Antibody substitutions at the interface with bacterial sulfur carrier protein ThiS

The target is ThiS: MMELTVNGKKQQFENVSNIIDLLNALEIQRDQVAVMVNGDVIRRADHPTTQLHDGDAVEIITIVGGGA

The starting Fv, numbered sequentially along VH and VL, is: VH: EVKLVESGGGLVKPGGSLKLSCAASGFSIDRKLISWVRQTADKRLEWVASILTDELIHYSGSVKGRFTISRDIARNILYLQMSSLRSEDTAMYYCARHRSSSSALAYWGQGTLVTVSA VL: DVVVTQTPLSLPVSLGDQASISCRSSQSLQLNNAPSRLEWYLQKPGQSPKLLIYKASDRASGVPDRFSGSGSGTDFTLKISRVEAEDLGVYYCFQSLYMPFTFGGGTKLEIK

Every structure and effect described here is a computational prediction, and none is confirmed by experiment.

According to the structural model, glutamine in place of VH His98 increases binding. The histidine, in CDR-H3, has no stable partner, whereas glutamine hydrogen bonds to the backbone of target Gly39. Its flexible amide probably reaches a group that the ring cannot. This variant becomes the parent sequence.

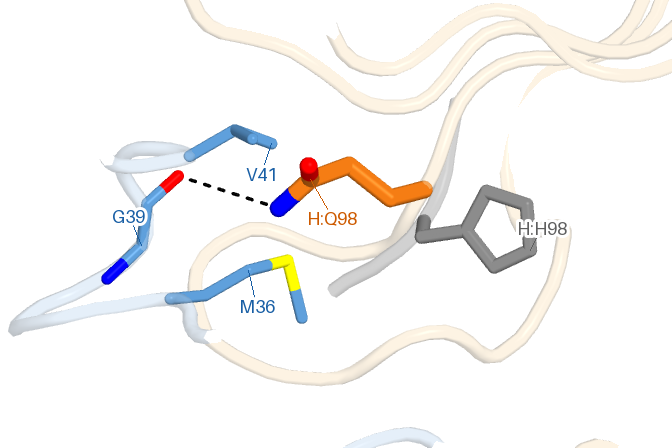
Glutamine (orange) in place of VH His98 (gray), with target Met36, Gly39 and Val41 (blue). Here and below, any dashes link polar atoms that lie close in one sampled model; the text follows the consensus of the predictions, so the two can differ.

The model suggests that leucine in place of VH Ser101, with aspartate in place of VL Pro35, leaves affinity much higher than before. The serine only grazes the target, while leucine rests against target Asn38. In CDR-L1, aspartate keeps proline's contact with target Gly8 and adds a backbone hydrogen bond to target Asn7, plausibly because proline lacks a backbone NH. Either substitution could drive the gain, and both enter the parent sequence.

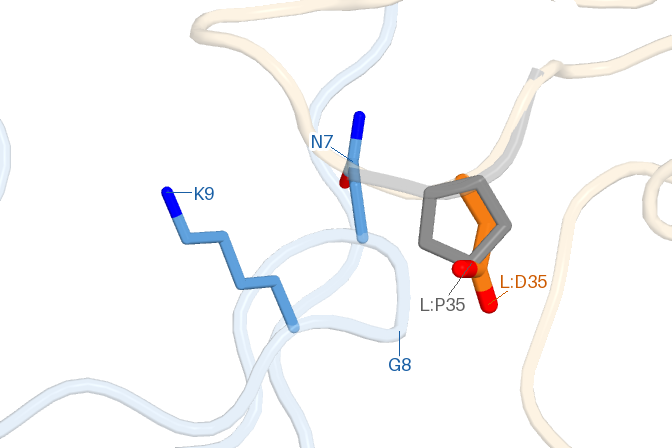
Aspartate in place of VL Pro35, with target Asn7, Gly8 and Lys9.

With asparagine in place of VH Arg31 and phenylalanine in place of VL Asn33, the predicted outcome is a large loss of affinity. The new asparagine keeps arginine's contacts with target Asp40 and Val41 and adds a hydrogen bond, while VL position 33 still only brushes target Lys9. These contacts do not explain the loss, and the parent sequence stays.

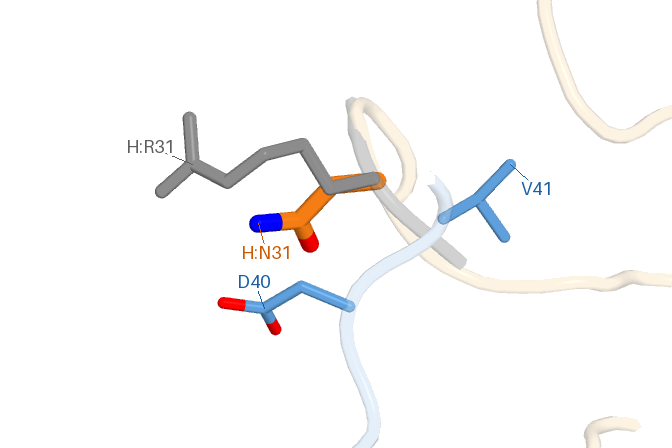
Asparagine in place of VH Arg31, with target Asp40 and Val41.

In the model, isoleucine in place of VH Leu33, with tryptophan in place of VL Tyr98, greatly decreases binding. VH position 33 shifts from target Met36 to Val41, and the larger CDR-L3 ring leaves target Thr62 and Gly65 for Val64. CDR-H2 also loses hydrophobic contacts, suggesting that the new shapes disturb the wider fit. Neither is kept.

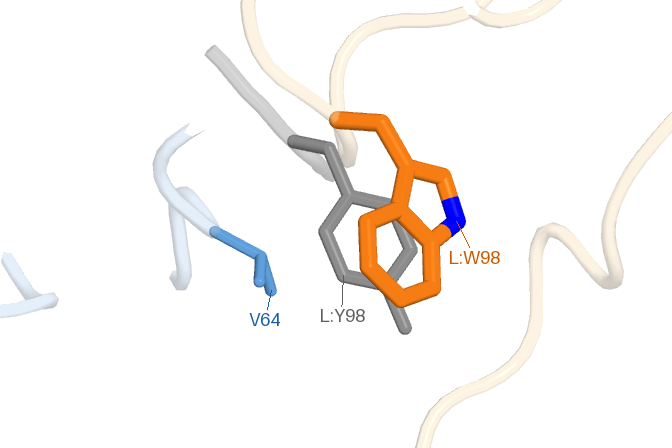
Tryptophan in place of VL Tyr98 near target Val64, with the old binder overlaid on the new pose.

The model suggests that isoleucine in place of VL Leu31 leaves affinity much lower. Leucine lies against target Ile28 and Ile60, but isoleucine loses both and merely skims target Asn7. Since the two are similarly hydrophobic, branching nearer the backbone is the likely problem. Leucine stays.

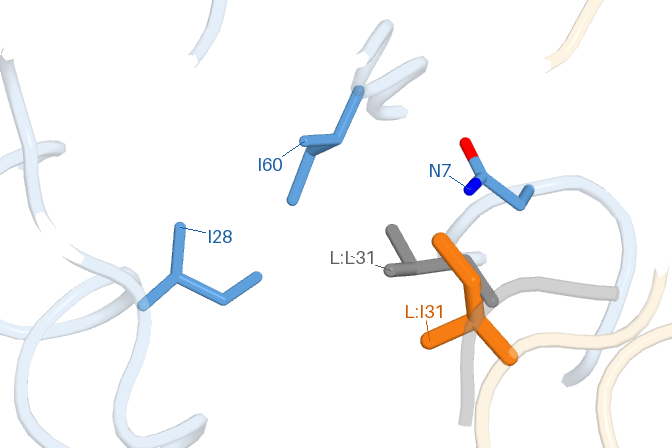
Isoleucine in place of VL Leu31, with target Asn7, Ile28 and Ile60.

For serine in place of VH Lys32 and arginine in place of VL Ser96, the prediction is a large loss of affinity. Lysine forms a salt bridge with target Asp40 and a hydrogen bond to the target Gly39 backbone, while VL Ser96 sits at the edge of target Ile61. The variant cannot be placed reliably on ThiS, so lost charge pairing and crowding are only possible causes. Both substitutions are dropped.

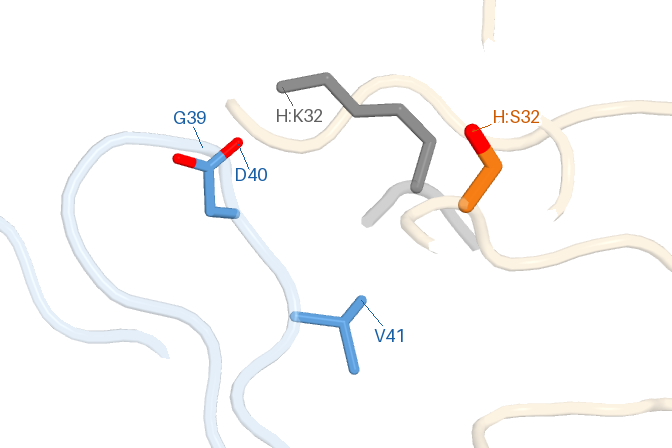
Serine in place of VH Lys32, with target Gly39, Asp40 and Val41.

According to the model, phenylalanine in place of VH Leu101, with threonine in place of VL Leu97, sharply decreases binding. Phenylalanine retains contact with target Asn38 and extends to Gly39, but threonine loses the backbone hydrogen bond to target Thr62. VL Leu31 also leaves its hydrophobic partners. These losses may outweigh the added contacts, and the parent sequence stands.

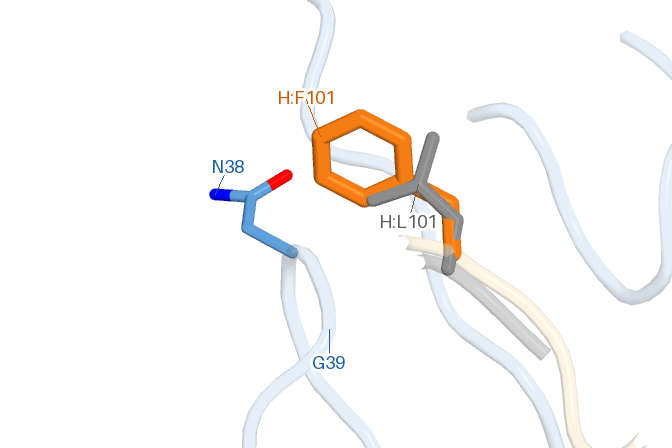
Phenylalanine in place of VH Leu101, with target Asn38 and Gly39.

The model suggests that tyrosine in place of VH Arg31, with tryptophan in place of VH Ser102, leaves affinity lower than before. Tyrosine preserves arginine's contacts, and tryptophan adds target Asn7 to serine's contact with target Glu59. However, VH Gln98 loses target Met36 and VH Ser103 loses target Ile61, perhaps because CDR-H3 rearranges around the bulky ring. The pair is set aside.

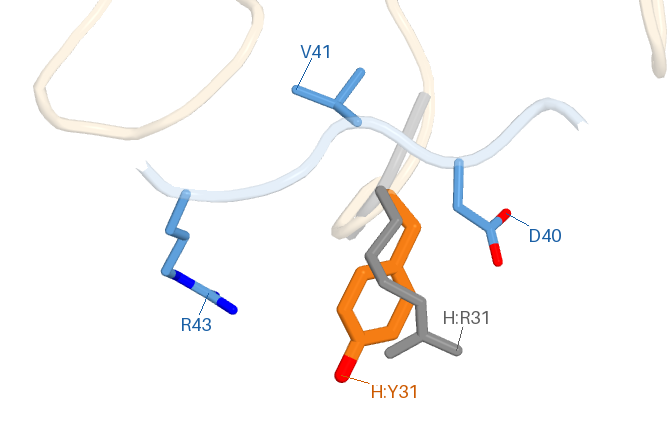
Tyrosine in place of VH Arg31, with target Asp40, Val41 and Arg43.

With lysine in place of VH Leu52 and aspartate in place of VH Ser102, the predicted outcome is a large loss of affinity. Lysine keeps leucine's contact with target Val41 and reaches Met36 and the Gly39 backbone, but VH Arg31 and VH Lys32 lose their hydrogen bonds to the target backbone. Aspartate makes less contact than serine with target Glu59, possibly through charge repulsion. Neither is carried forward.

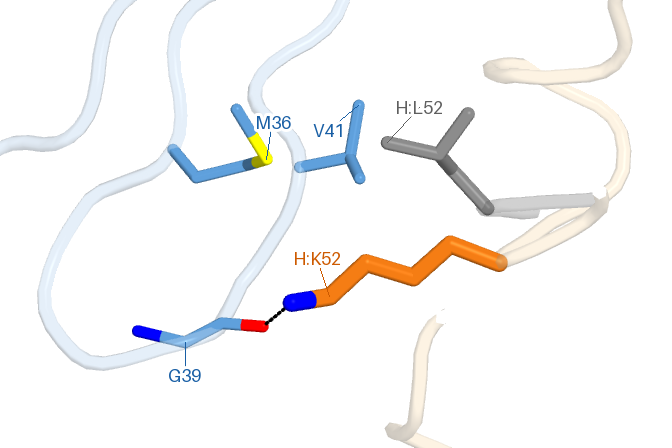
Lysine in place of VH Leu52 near target Met36, Gly39 and Val41, with the old binder overlaid on the new pose.

In the structural model, valine in place of VH Leu33, with serine in place of VH Thr53, greatly decreases binding. Each side chain loses a carbon, and their respective contacts with target Met36 and Arg43 become marginal. The smaller residues probably leave the interface underfilled, and the parent sequence is unchanged.

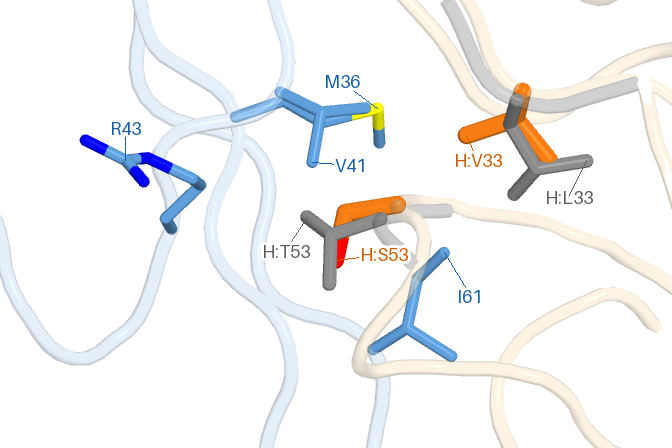
Valine in place of VH Leu33 and serine in place of VH Thr53, with target Met36, Val41, Arg43 and Ile61.

The model suggests that glutamine in place of VH Glu55 leaves affinity about where it was. A salt bridge from CDR-H2 to target Arg43 disappears with nothing to replace it. Such a pair may contribute little when water solvates the separate charges nearly as well. The parent sequence keeps glutamate.

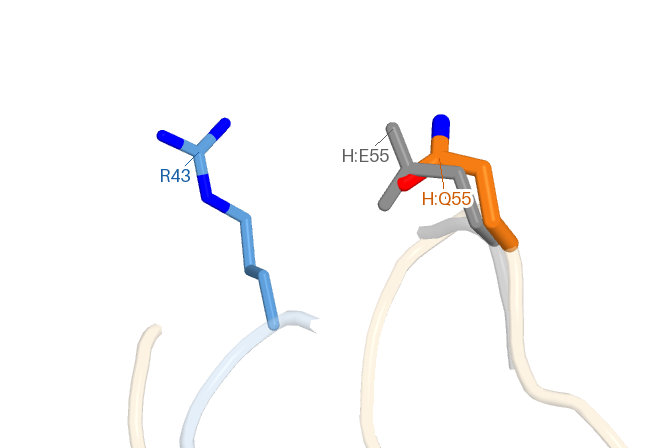
Glutamine in place of VH Glu55, with target Arg43.

For isoleucine in place of VH Leu33 and leucine in place of VL Arg37, a large loss of affinity is predicted. In the parent sequence, VH Leu33 contacts target Met36, and the arginine hydrogen bonds to target Asn7 and pairs with target Glu59. Leucine's side chain can supply neither polar interaction, a plausible cost, although this complex is too uncertain to assign new contacts. Neither substitution is kept.

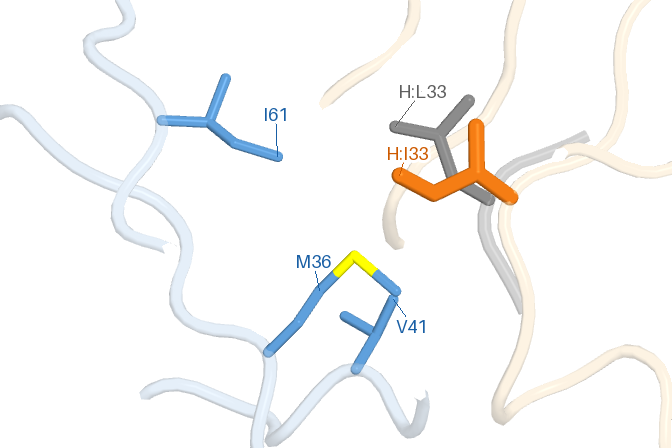
Isoleucine in place of VH Leu33, with target Met36, Val41 and Ile61.

According to the model, serine in place of VH Arg31 strongly decreases binding. Serine maintains the contact with target Asp40 and the backbone bond to target Val41, and even adds a hydrogen bond to that aspartate. The local contacts give no clear explanation, though a small side chain may cover this surface less well. Arginine stays.

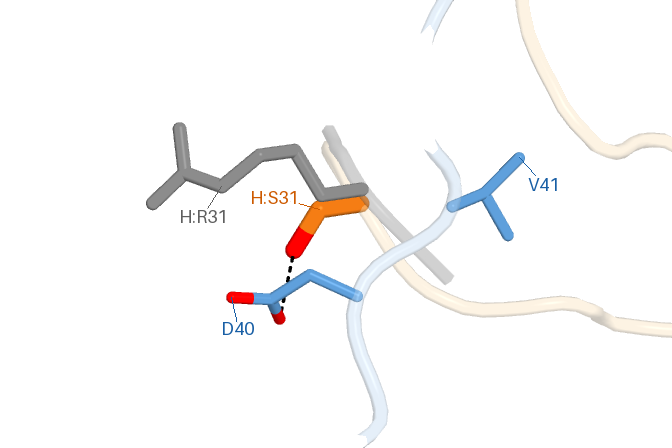
Serine in place of VH Arg31, with target Asp40 and Val41.

The model suggests that glutamate in place of VL Asn33 leaves affinity far lower. Asparagine lightly touches target Lys9, yet glutamate forms no salt bridge there. VL Asp35 now lies close to the like-charged target Glu59, and several VH contacts vanish. The extra negative charge may unsettle CDR-L1, and it is not retained.

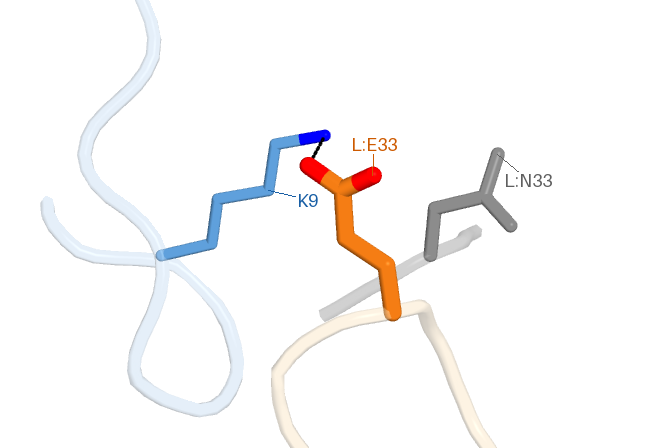
Glutamate in place of VL Asn33, with target Lys9.

With glycine in place of VL Asp35, the predicted outcome is a large loss of affinity. The backbone hydrogen bond to target Asn7 survives, but the contact with target Gly8 goes. Proline offers the packing and glycine the hydrogen bond, so aspartate may suit this position because it provides both. It remains in the parent sequence.

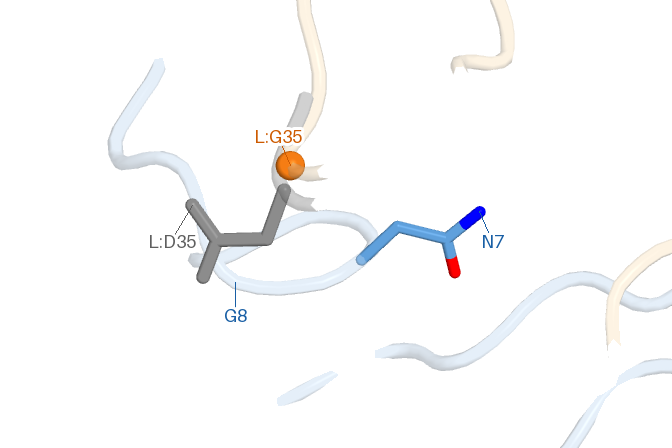
Glycine in place of VL Asp35, with target Asn7 and Gly8.

In the model, isoleucine in place of VH Leu52, with asparagine in place of VH Ser100, greatly decreases binding. Isoleucine keeps target Val41 and adds Ala34, while asparagine, like serine, hardly engages target Asn38 and Gly39. Elsewhere, VH Leu33 loses target Met36 and VH Ser102 loses target Glu59, so the cost may be indirect. The parent sequence stands.

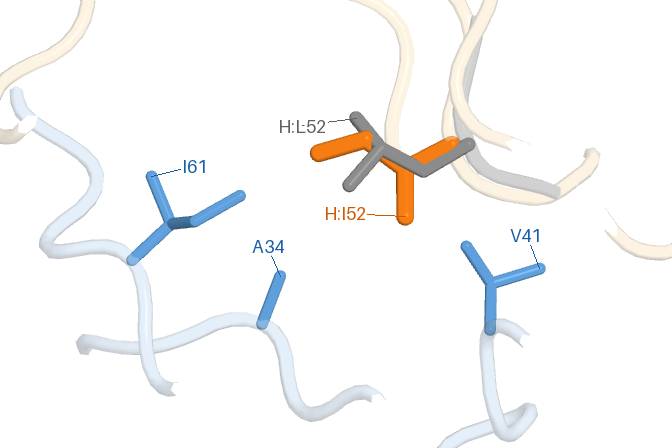
Isoleucine in place of VH Leu52, with target Ala34, Val41 and Ile61.

The model suggests that histidine in place of VH Arg31, with proline in place of VH Ser103, leaves affinity higher than before. Histidine preserves the contacts with target Asp40 and Val41. Proline keeps serine's contact with target Ile61 and adds Met36. Its nonpolar ring may suit this hydrophobic patch and stiffen CDR-H3, but neither substitution is tested alone. Both are carried forward.

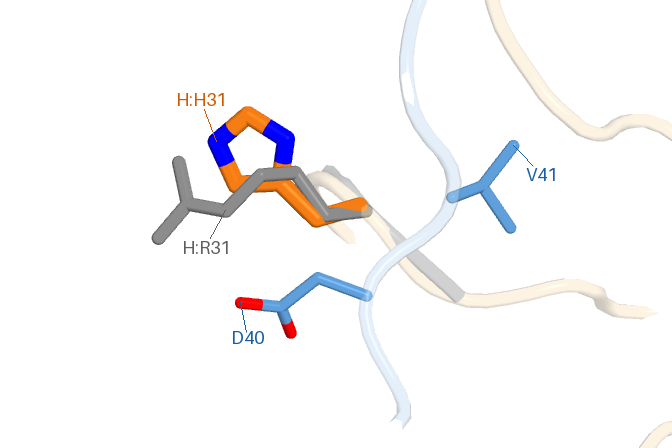
Histidine in place of VH Arg31, with target Asp40 and Val41.

The best design overall carries VH His31, Gln98, Leu101 and Pro103, together with VL Asp35. It is predicted to bind far better than the starting Fv, and its interface is modelled with confidence.

Its sequence is: VH: EVKLVESGGGLVKPGGSLKLSCAASGFSIDHKLISWVRQTADKRLEWVASILTDELIHYSGSVKGRFTISRDIARNILYLQMSSLRSEDTAMYYCARQRSLSPALAYWGQGTLVTVSA VL: DVVVTQTPLSLPVSLGDQASISCRSSQSLQLNNADSRLEWYLQKPGQSPKLLIYKASDRASGVPDRFSGSGSGTDFTLKISRVEAEDLGVYYCFQSLYMPFTFGGGTKLEIK

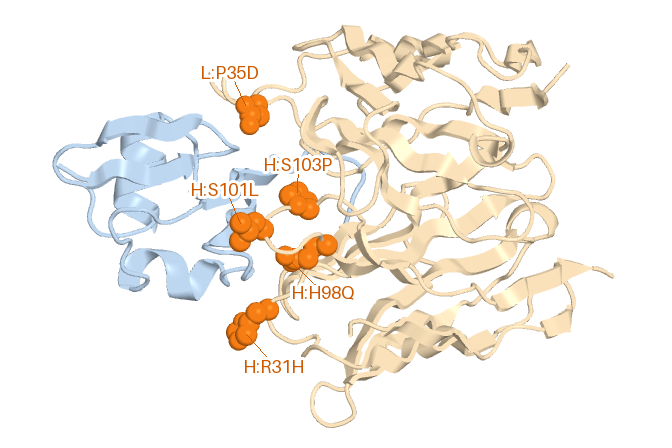
The final complex, with ThiS in pale blue, the Fv in pale orange and the side chains that differ from the start as orange spheres.

Against ThiS, the predictions favor closely fitted nonpolar side chains over the target's hydrophobic residues. VH Leu33 and VH Pro103 cover target Met36, VH Leu52 meets target Val41, VH Pro103 and VL Phe101 share target Ile61, and VL Leu31 reaches target Ile28 and Ile60. Nearby, VH Leu101 lies against target Asn38.

Around this core, they favor hydrogen bonds to the target backbone: from the VH Gln98 and VH Lys32 side chains to target Gly39, and from the backbones of VL Asp35 to target Asn7 and of CDR-L3 to target Thr62 and Val64. The preferred designs also keep positive charges at VH Lys32 and VL Arg37, opposite target Asp40 and Glu59, and histidine or arginine at VH position 31. The salt bridge from VH Glu55 appears dispensable.

The predictions argue against shrinking VH position 31 or VL position 35, placing glutamate at VL position 33, and exchanging interface leucines for beta-branched residues, although only VL Leu31 tests that exchange in isolation.